# Designing a minibinder for a YcaO domain-containing protein

The target is a YcaO domain-containing protein from Actinomycetes.

Target sequence: MATRKHRWPKTQDGIEDAALHILEWLAEQGVNATLRVDADRLAEDRPAWTFAASGGPLPHGIRADGATPDQCLSMALAELRTAGINVPY

Starting binder: SNEQLEKIDSLKNTIKAAEKKDLKEKKLTAAILRVAINILKEEAEPDVEGYVEMLESDFEEFVEKIEKEEQ

Structure prediction before any mutation:
Amino acid sequence: MATRKHRWPKTQDGIEDAALHILEWLAEQGVNATLRVDADRLAEDRPAWTFAASGGPLPHGIRADGATPDQCLSMALAELRTAGINVPY
Amino acid sequence: SNEQLEKIDSLKNTIKAAEKKDLKEKKLTAAILRVAINILKEEAEPDVEGYVEMLESDFEEFVEKIEKEEQ
């Protein structure tokens, strides 16, 4: 318990926790999801972070890309809301 | 901008509403709010930076409450 602290303003720590919580939450609803970084796109200075999800209540597969994990997850959450997932905020 | 102020207000209201949720839902809400606040900090114009700081303080208090509840 004491070793798992979520502290603002450590952005890196917060991003890692957020992604894991979101992925776990989606899995509980039957949604398969991944968040990956593409090394070739990163080296080419292209949006390298990709979120992909499918299954469960989703009517179709969802993909979002972003230059940072935050941008990628932000886009992914917007796509999930459009698909009917009850995303807080 | 007015759009940024509306987003800040929405996030503050989300924090307040989340205080009534169970621990699991609070943690999910905190994760999603973290993403939104990080983006807002990157985009915030100078005229709203003070409001963003207040939002961050509210968020930090919310996270601290979650951590205490986990103990």

All structures and binding effects here are computed rather than measured, so experiments could tell a different story.

## The target's P88 and Y89 loop, and beyond

What happens when the first trial makes L11D/I32L, in the binder's first and second helices?

Prediction: The pair is tolerated, ranking about level with the start. Binder D11 keeps the leucine's contact with target Y89 and adds a hydrogen bond to it. L32 still meets target I22, L77 and P88, and also reaches V87 and Y89. The binder shifts, gaining some contacts elsewhere and losing others. The start remains the parent, the best design so far and the basis for the next trial.

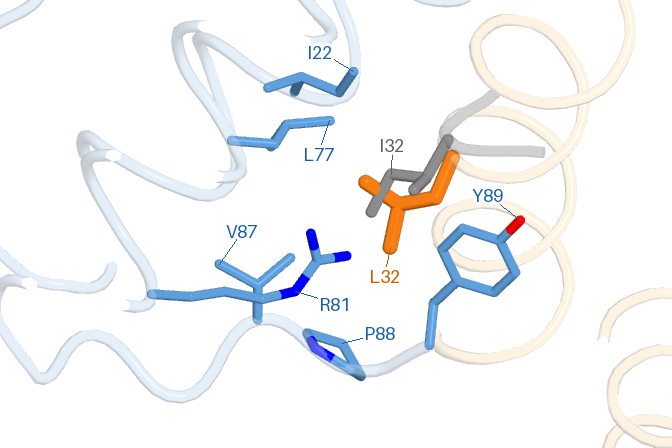
I32L beside target I22, L77 and V87 to Y89, with the old side chain in gray, the new in orange and target residues in blue. In every panel, a dashed line is a polar contact in that particular model; the description keeps to bonds found in a majority of the models.

What does E60G do in the binder's third helix?

Prediction: It is essentially neutral, and the parent stays. Glycine tends to destabilize helices, and the pose does move, but neither residue has a lasting contact with the target, which may be why so little changes.

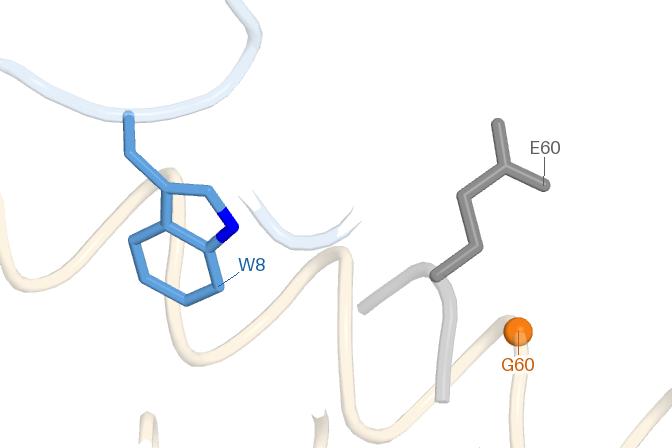
E60G, shown with target W8.

How does I32L fare alone?

Prediction: This substitution is also tolerated, and is not kept. Leucine again adds target V87 and Y89 to the isoleucine's contacts. In the shifted pose, binder K7 leaves target Y89, and binder E42 approaches the like charge of target D70. This hydrophobic patch seems to accept either isomer.

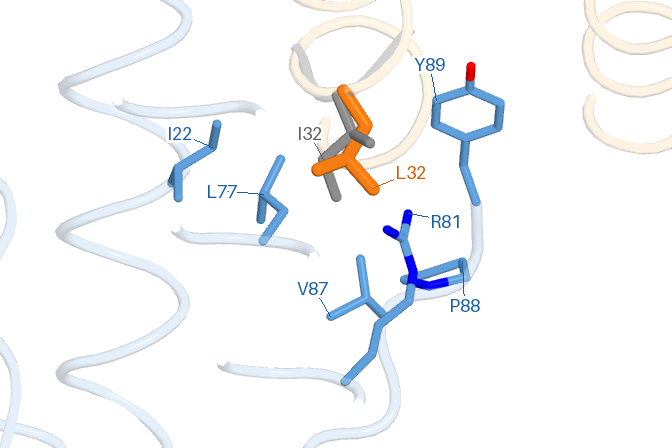
I32L among target I22, L77, R81, V87, P88 and Y89.

## Around target D70 and Q71

What comes of I39V, further along helix 2?

Prediction: The change is advantageous, and this variant becomes the parent. Valine is one carbon smaller but rests against the same target residues, D70 and Q71. As the binder resettles, its R34 reaches target A18 and its E42 hydrogen-bonds to target Q71, although E42 also nears the negative D70 and binder K7 loses target Y89. The shorter side chain may let the helix seat more favorably.

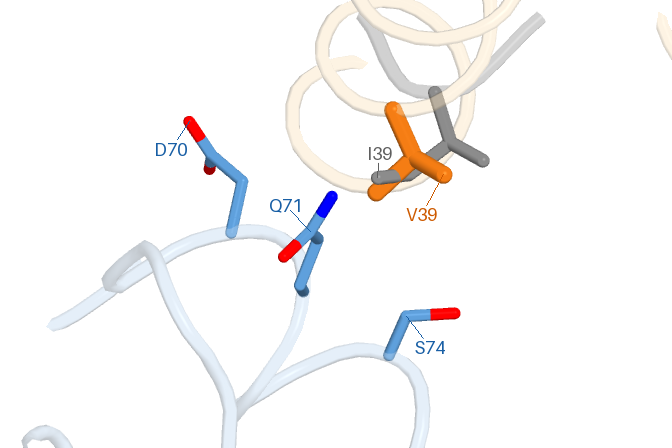
I39V next to target D70, Q71 and S74.

With V39 in place, what is the effect of N38S next door?

Prediction: Serine is tolerated, with no gain to carry forward. Like asparagine, it touches target D70 and hydrogen-bonds to it, so a smaller polar group appears able to do the same job. Elsewhere, binder R34 loses target A18, while binder E42 is no longer close to D70.

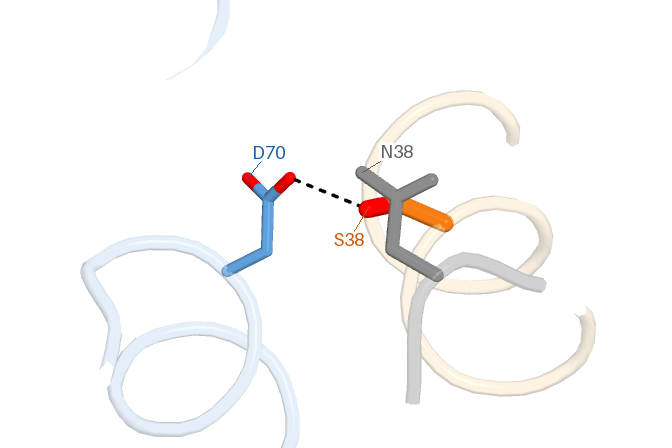
N38S alongside target D70.

## Along the binder's second helix

How does the design respond to T29Q/V35K, both in helix 2?

Prediction: The pair is severely damaging and is dropped. In the parent, T29 only grazes target P88, while V35 nestles against target D70, L73 and S74. The variant cannot be placed reliably, so its contacts are unknown. A long, charged lysine may fit poorly in the valine's space, even with an aspartate nearby, but this trial does not separate the substitutions.

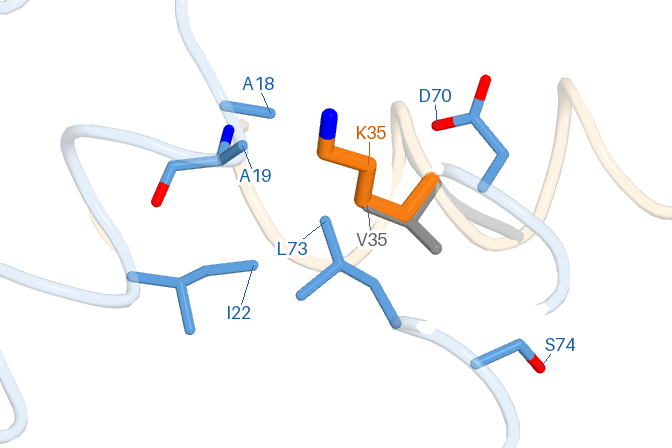
V35K laid onto the parent's pose, with target A18, A19, I22, D70, L73 and S74.

What about adjacent tryptophans, R34W/V35W?

Prediction: These are strongly damaging too, and the parent stands. Binder R34 had been touching target A18, and V35 the patch around target L73. No dependable binding arrangement emerges for the variant. Crowding by the large indole rings is a plausible cause, though either or both could be responsible.

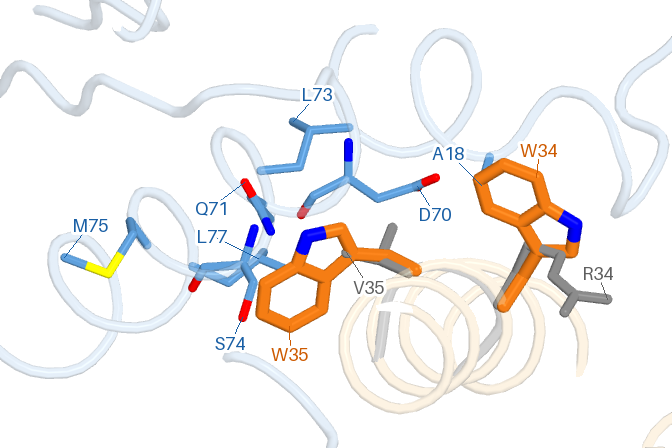
R34W/V35W laid onto the parent's pose, near target A18, D70, L73, S74 and L77.

One turn earlier in the helix, what does A31F/I32Y do?

Prediction: The effect is heavily damaging, and neither substitution is kept. The parent's small A31 lies against target A18 and H21, and its I32 against target I22, L77, P88 and Y89. With aromatic rings at both positions, the binder's placement becomes uncertain. This face of the helix may sit too close to the target for so much bulk.

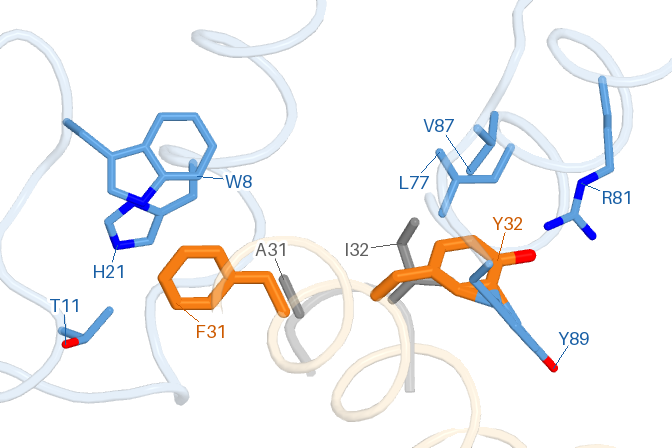
A31F/I32Y, shown with target residues including H21, L77, V87 and Y89.

What follows from E42L, toward the end of helix 2?

Prediction: Leucine is tolerated, leaving the parent in place. It removes a negative charge near target D70, but trades the hydrogen bond to target Q71 for simple packing. The pose adjusts, and binder K7 returns to target Y89 with a hydrogen bond. These gains and losses may roughly cancel.

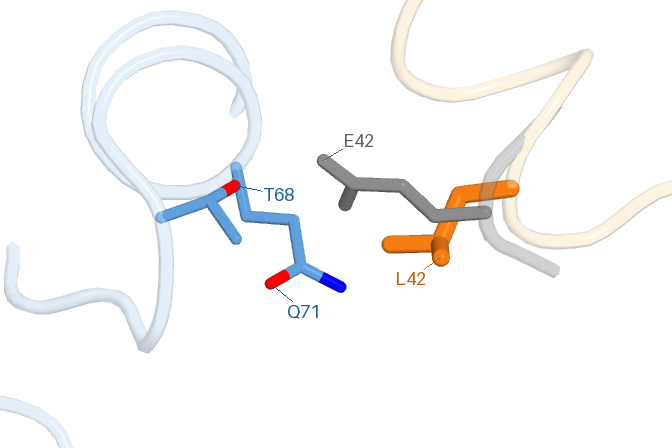
E42L near target T68 and Q71.

How does R34W behave by itself?

Prediction: It is damaging, though less so than R34W/V35W, and is set aside. Tryptophan keeps the arginine's contact with target A18 and adds target W8 as the binder shifts, so the contacts do not explain the decline. The comparison does suggest that V35W added harm of its own in the earlier pair.

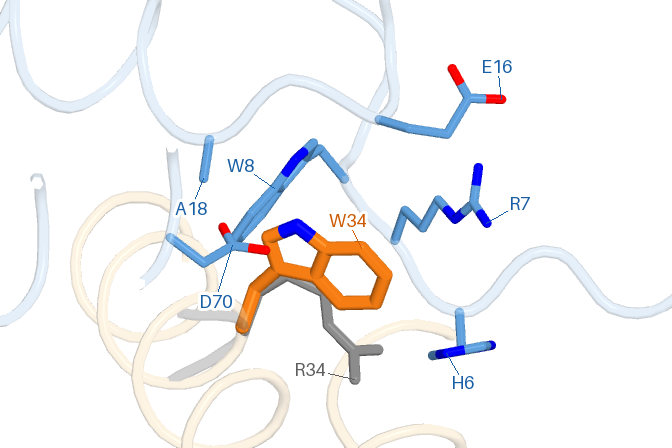
R34W with the old binder laid onto the new pose, near target R7, W8, E16, A18 and D70.

What happens with T14I/V35Y, spanning helices 1 and 2?

Prediction: This combination is very damaging and goes no further. Binder T14 touches target Y89 in the parent, but the variant has no trustworthy pose to compare. Lysine, tryptophan and tyrosine at binder position 35 have now each accompanied a large loss. That points to limited room beside target L73 and S74, although each came with a second substitution.

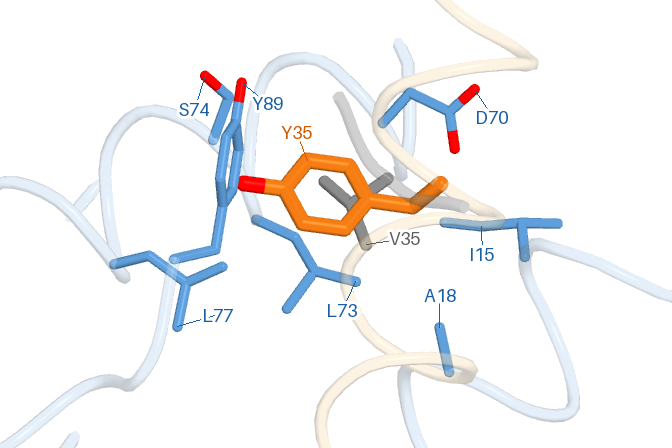
V35Y with target residues including A18, D70, L73, S74 and L77.

Where does I32V/N38H, within helix 2, leave the design?

Prediction: It stays about level, so the pair is tolerated but not adopted. Binder V32 holds on to target I22, L77 and P88, exchanging Y89 for V87, and H38 preserves the hydrogen bond to target D70. Binder T29 settles against target P88, while binder R34 loses target A18. Both substituted positions appear flexible about size within these limits, provided the chemistry is similar.

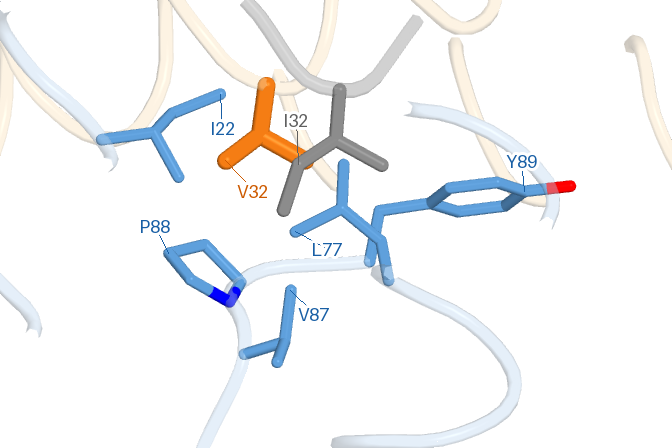
I32V among target I22, L77, V87, P88 and Y89.

What does A36L do in the middle of helix 2?

Prediction: It is strongly advantageous, and joins V39 in the new parent. A36 touched target Y89 in the starting design but has no consistent contact in the V39 background. Leucine extends to target S74 and Y89, while binder R34 loses target A18. The longer hydrophobic side chain probably fills space that alanine leaves empty, burying more surface.

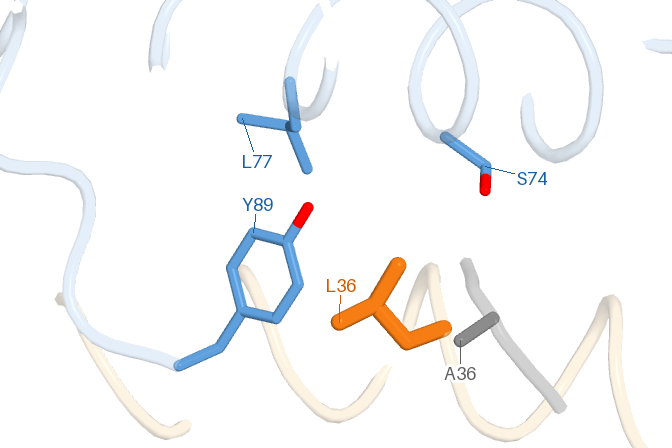
A36L beside target S74, L77 and Y89.

## Around target H21, W25 and E28

What is the result of S10Q/L28Y, in helices 1 and 2?

Prediction: Together they are advantageous, and both are carried forward. Binder Q10 reaches target Y89, where serine made no regular contact. L28 had rested on target W25 and P88, whereas Y28 lies against target H21, W25 and E28 and hydrogen-bonds to E28. With the accompanying shift, binder I32 exchanges target Y89 for W25, and binder R34 regains target A18. Tyrosine's ring and hydroxyl seem suited to this aromatic and acidic surface, but the gain cannot be assigned to either substitution alone.

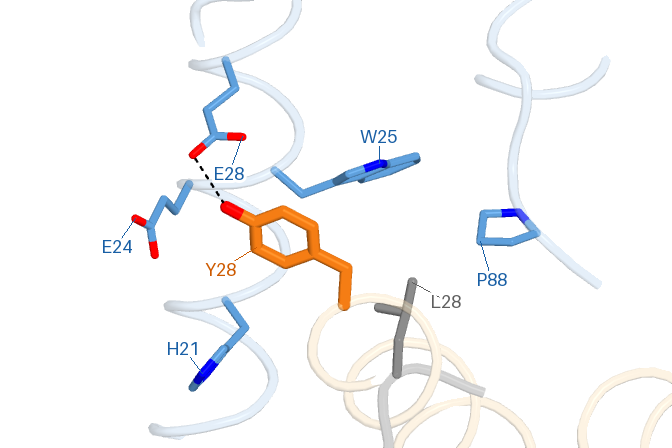
L28Y with target H21, E24, W25, E28 and P88.

What happens when Y28R puts a positive charge at this position?

Prediction: Arginine is severely damaging, and the parent keeps its tyrosine. The new contacts look attractive: R28 forms salt bridges with target E24 and E28, hydrogen-bonds to target H21 and still touches W25. They do not account for the loss. Perhaps salt bridges, which carry a cost in shedding water, cannot replace the packing of an aromatic ring here.

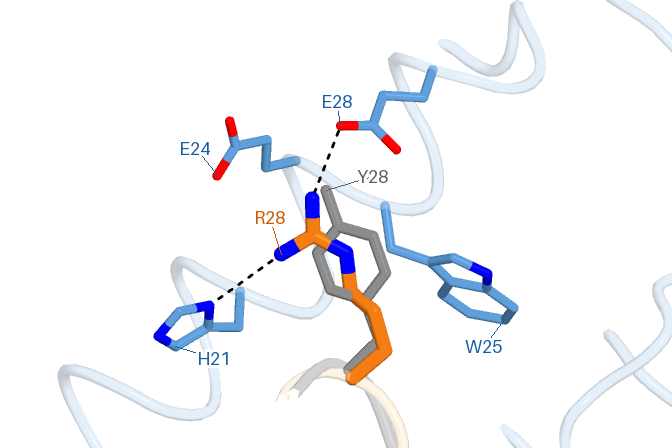
Y28R facing target H21, E24, W25 and E28.

And how does Y28K compare with the parent?

Prediction: This substitution is also highly damaging and is not kept. Lysine retains only the contact with target W25, giving up H21 and the hydrogen bond to E28. With or without salt bridges, a flexible, positively charged side chain appears to be a poor replacement for tyrosine.

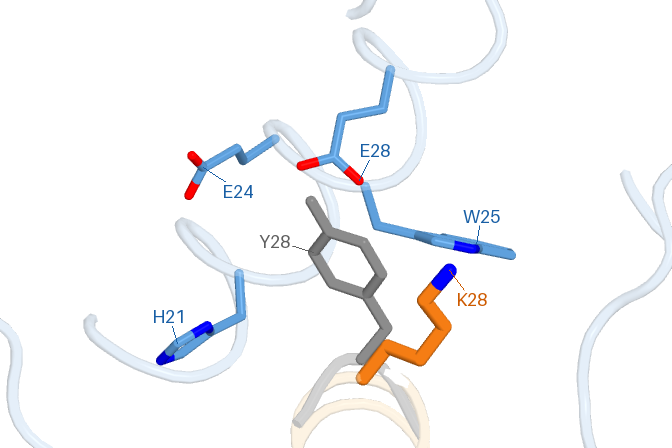
Y28K facing target H21, E24, W25 and E28.

## The interface as a whole

The best design carries S10Q/L28Y/A36L/I39V and is predicted to be far better than the start.

Final binder: SNEQLEKIDQLKNTIKAAEKKDLKEKKYTAAILRVLINVLKEEAEPDVEGYVEMLESDFEEFVEKIEKEEQ

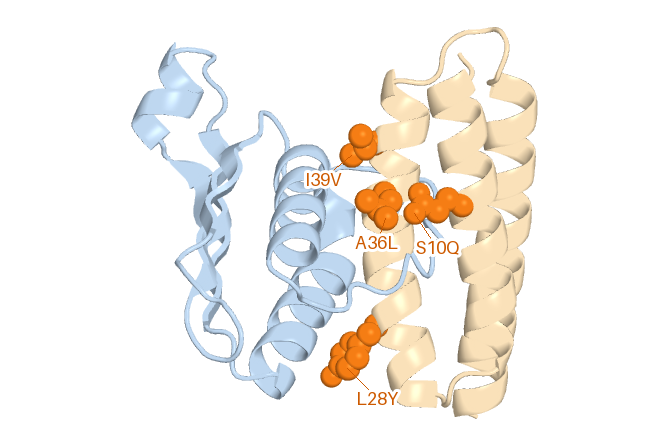
The final complex, with the target in pale blue, the binder in pale orange and side chains that differ from the start as orange spheres.

In the modelled complex, binder helix 2 carries most of the interface, including a salt bridge from its K24 to target E28. The other helices lend support, with binder Q10 and T14 against target Y89 and binder V63 against target W8.

At the center, the predictions favor aliphatic side chains matched to the available room. That means alanine at binder position 31 against target A18 and H21, and isoleucine, leucine or valine at 32 against target I22, L77 and P88. Valine suits 35, beside target L73, while leucine at 36 reaches target S74, L77 and Y89 and gives the clearest single gain.

At one end of this stretch, the predictions favor tyrosine at binder position 28, introduced together with glutamine at 10. At the other, they prefer valine to isoleucine at 39 and accept asparagine, serine or histidine at 38, each hydrogen-bonding to target D70. Binder position 42 takes glutamate or leucine.

The choices to avoid in the binder are arginine or lysine at 28 and tryptophan at 34. On the less direct evidence of paired substitutions, the predictions also disfavor large side chains at 35 and aromatic rings at 31 and 32 together.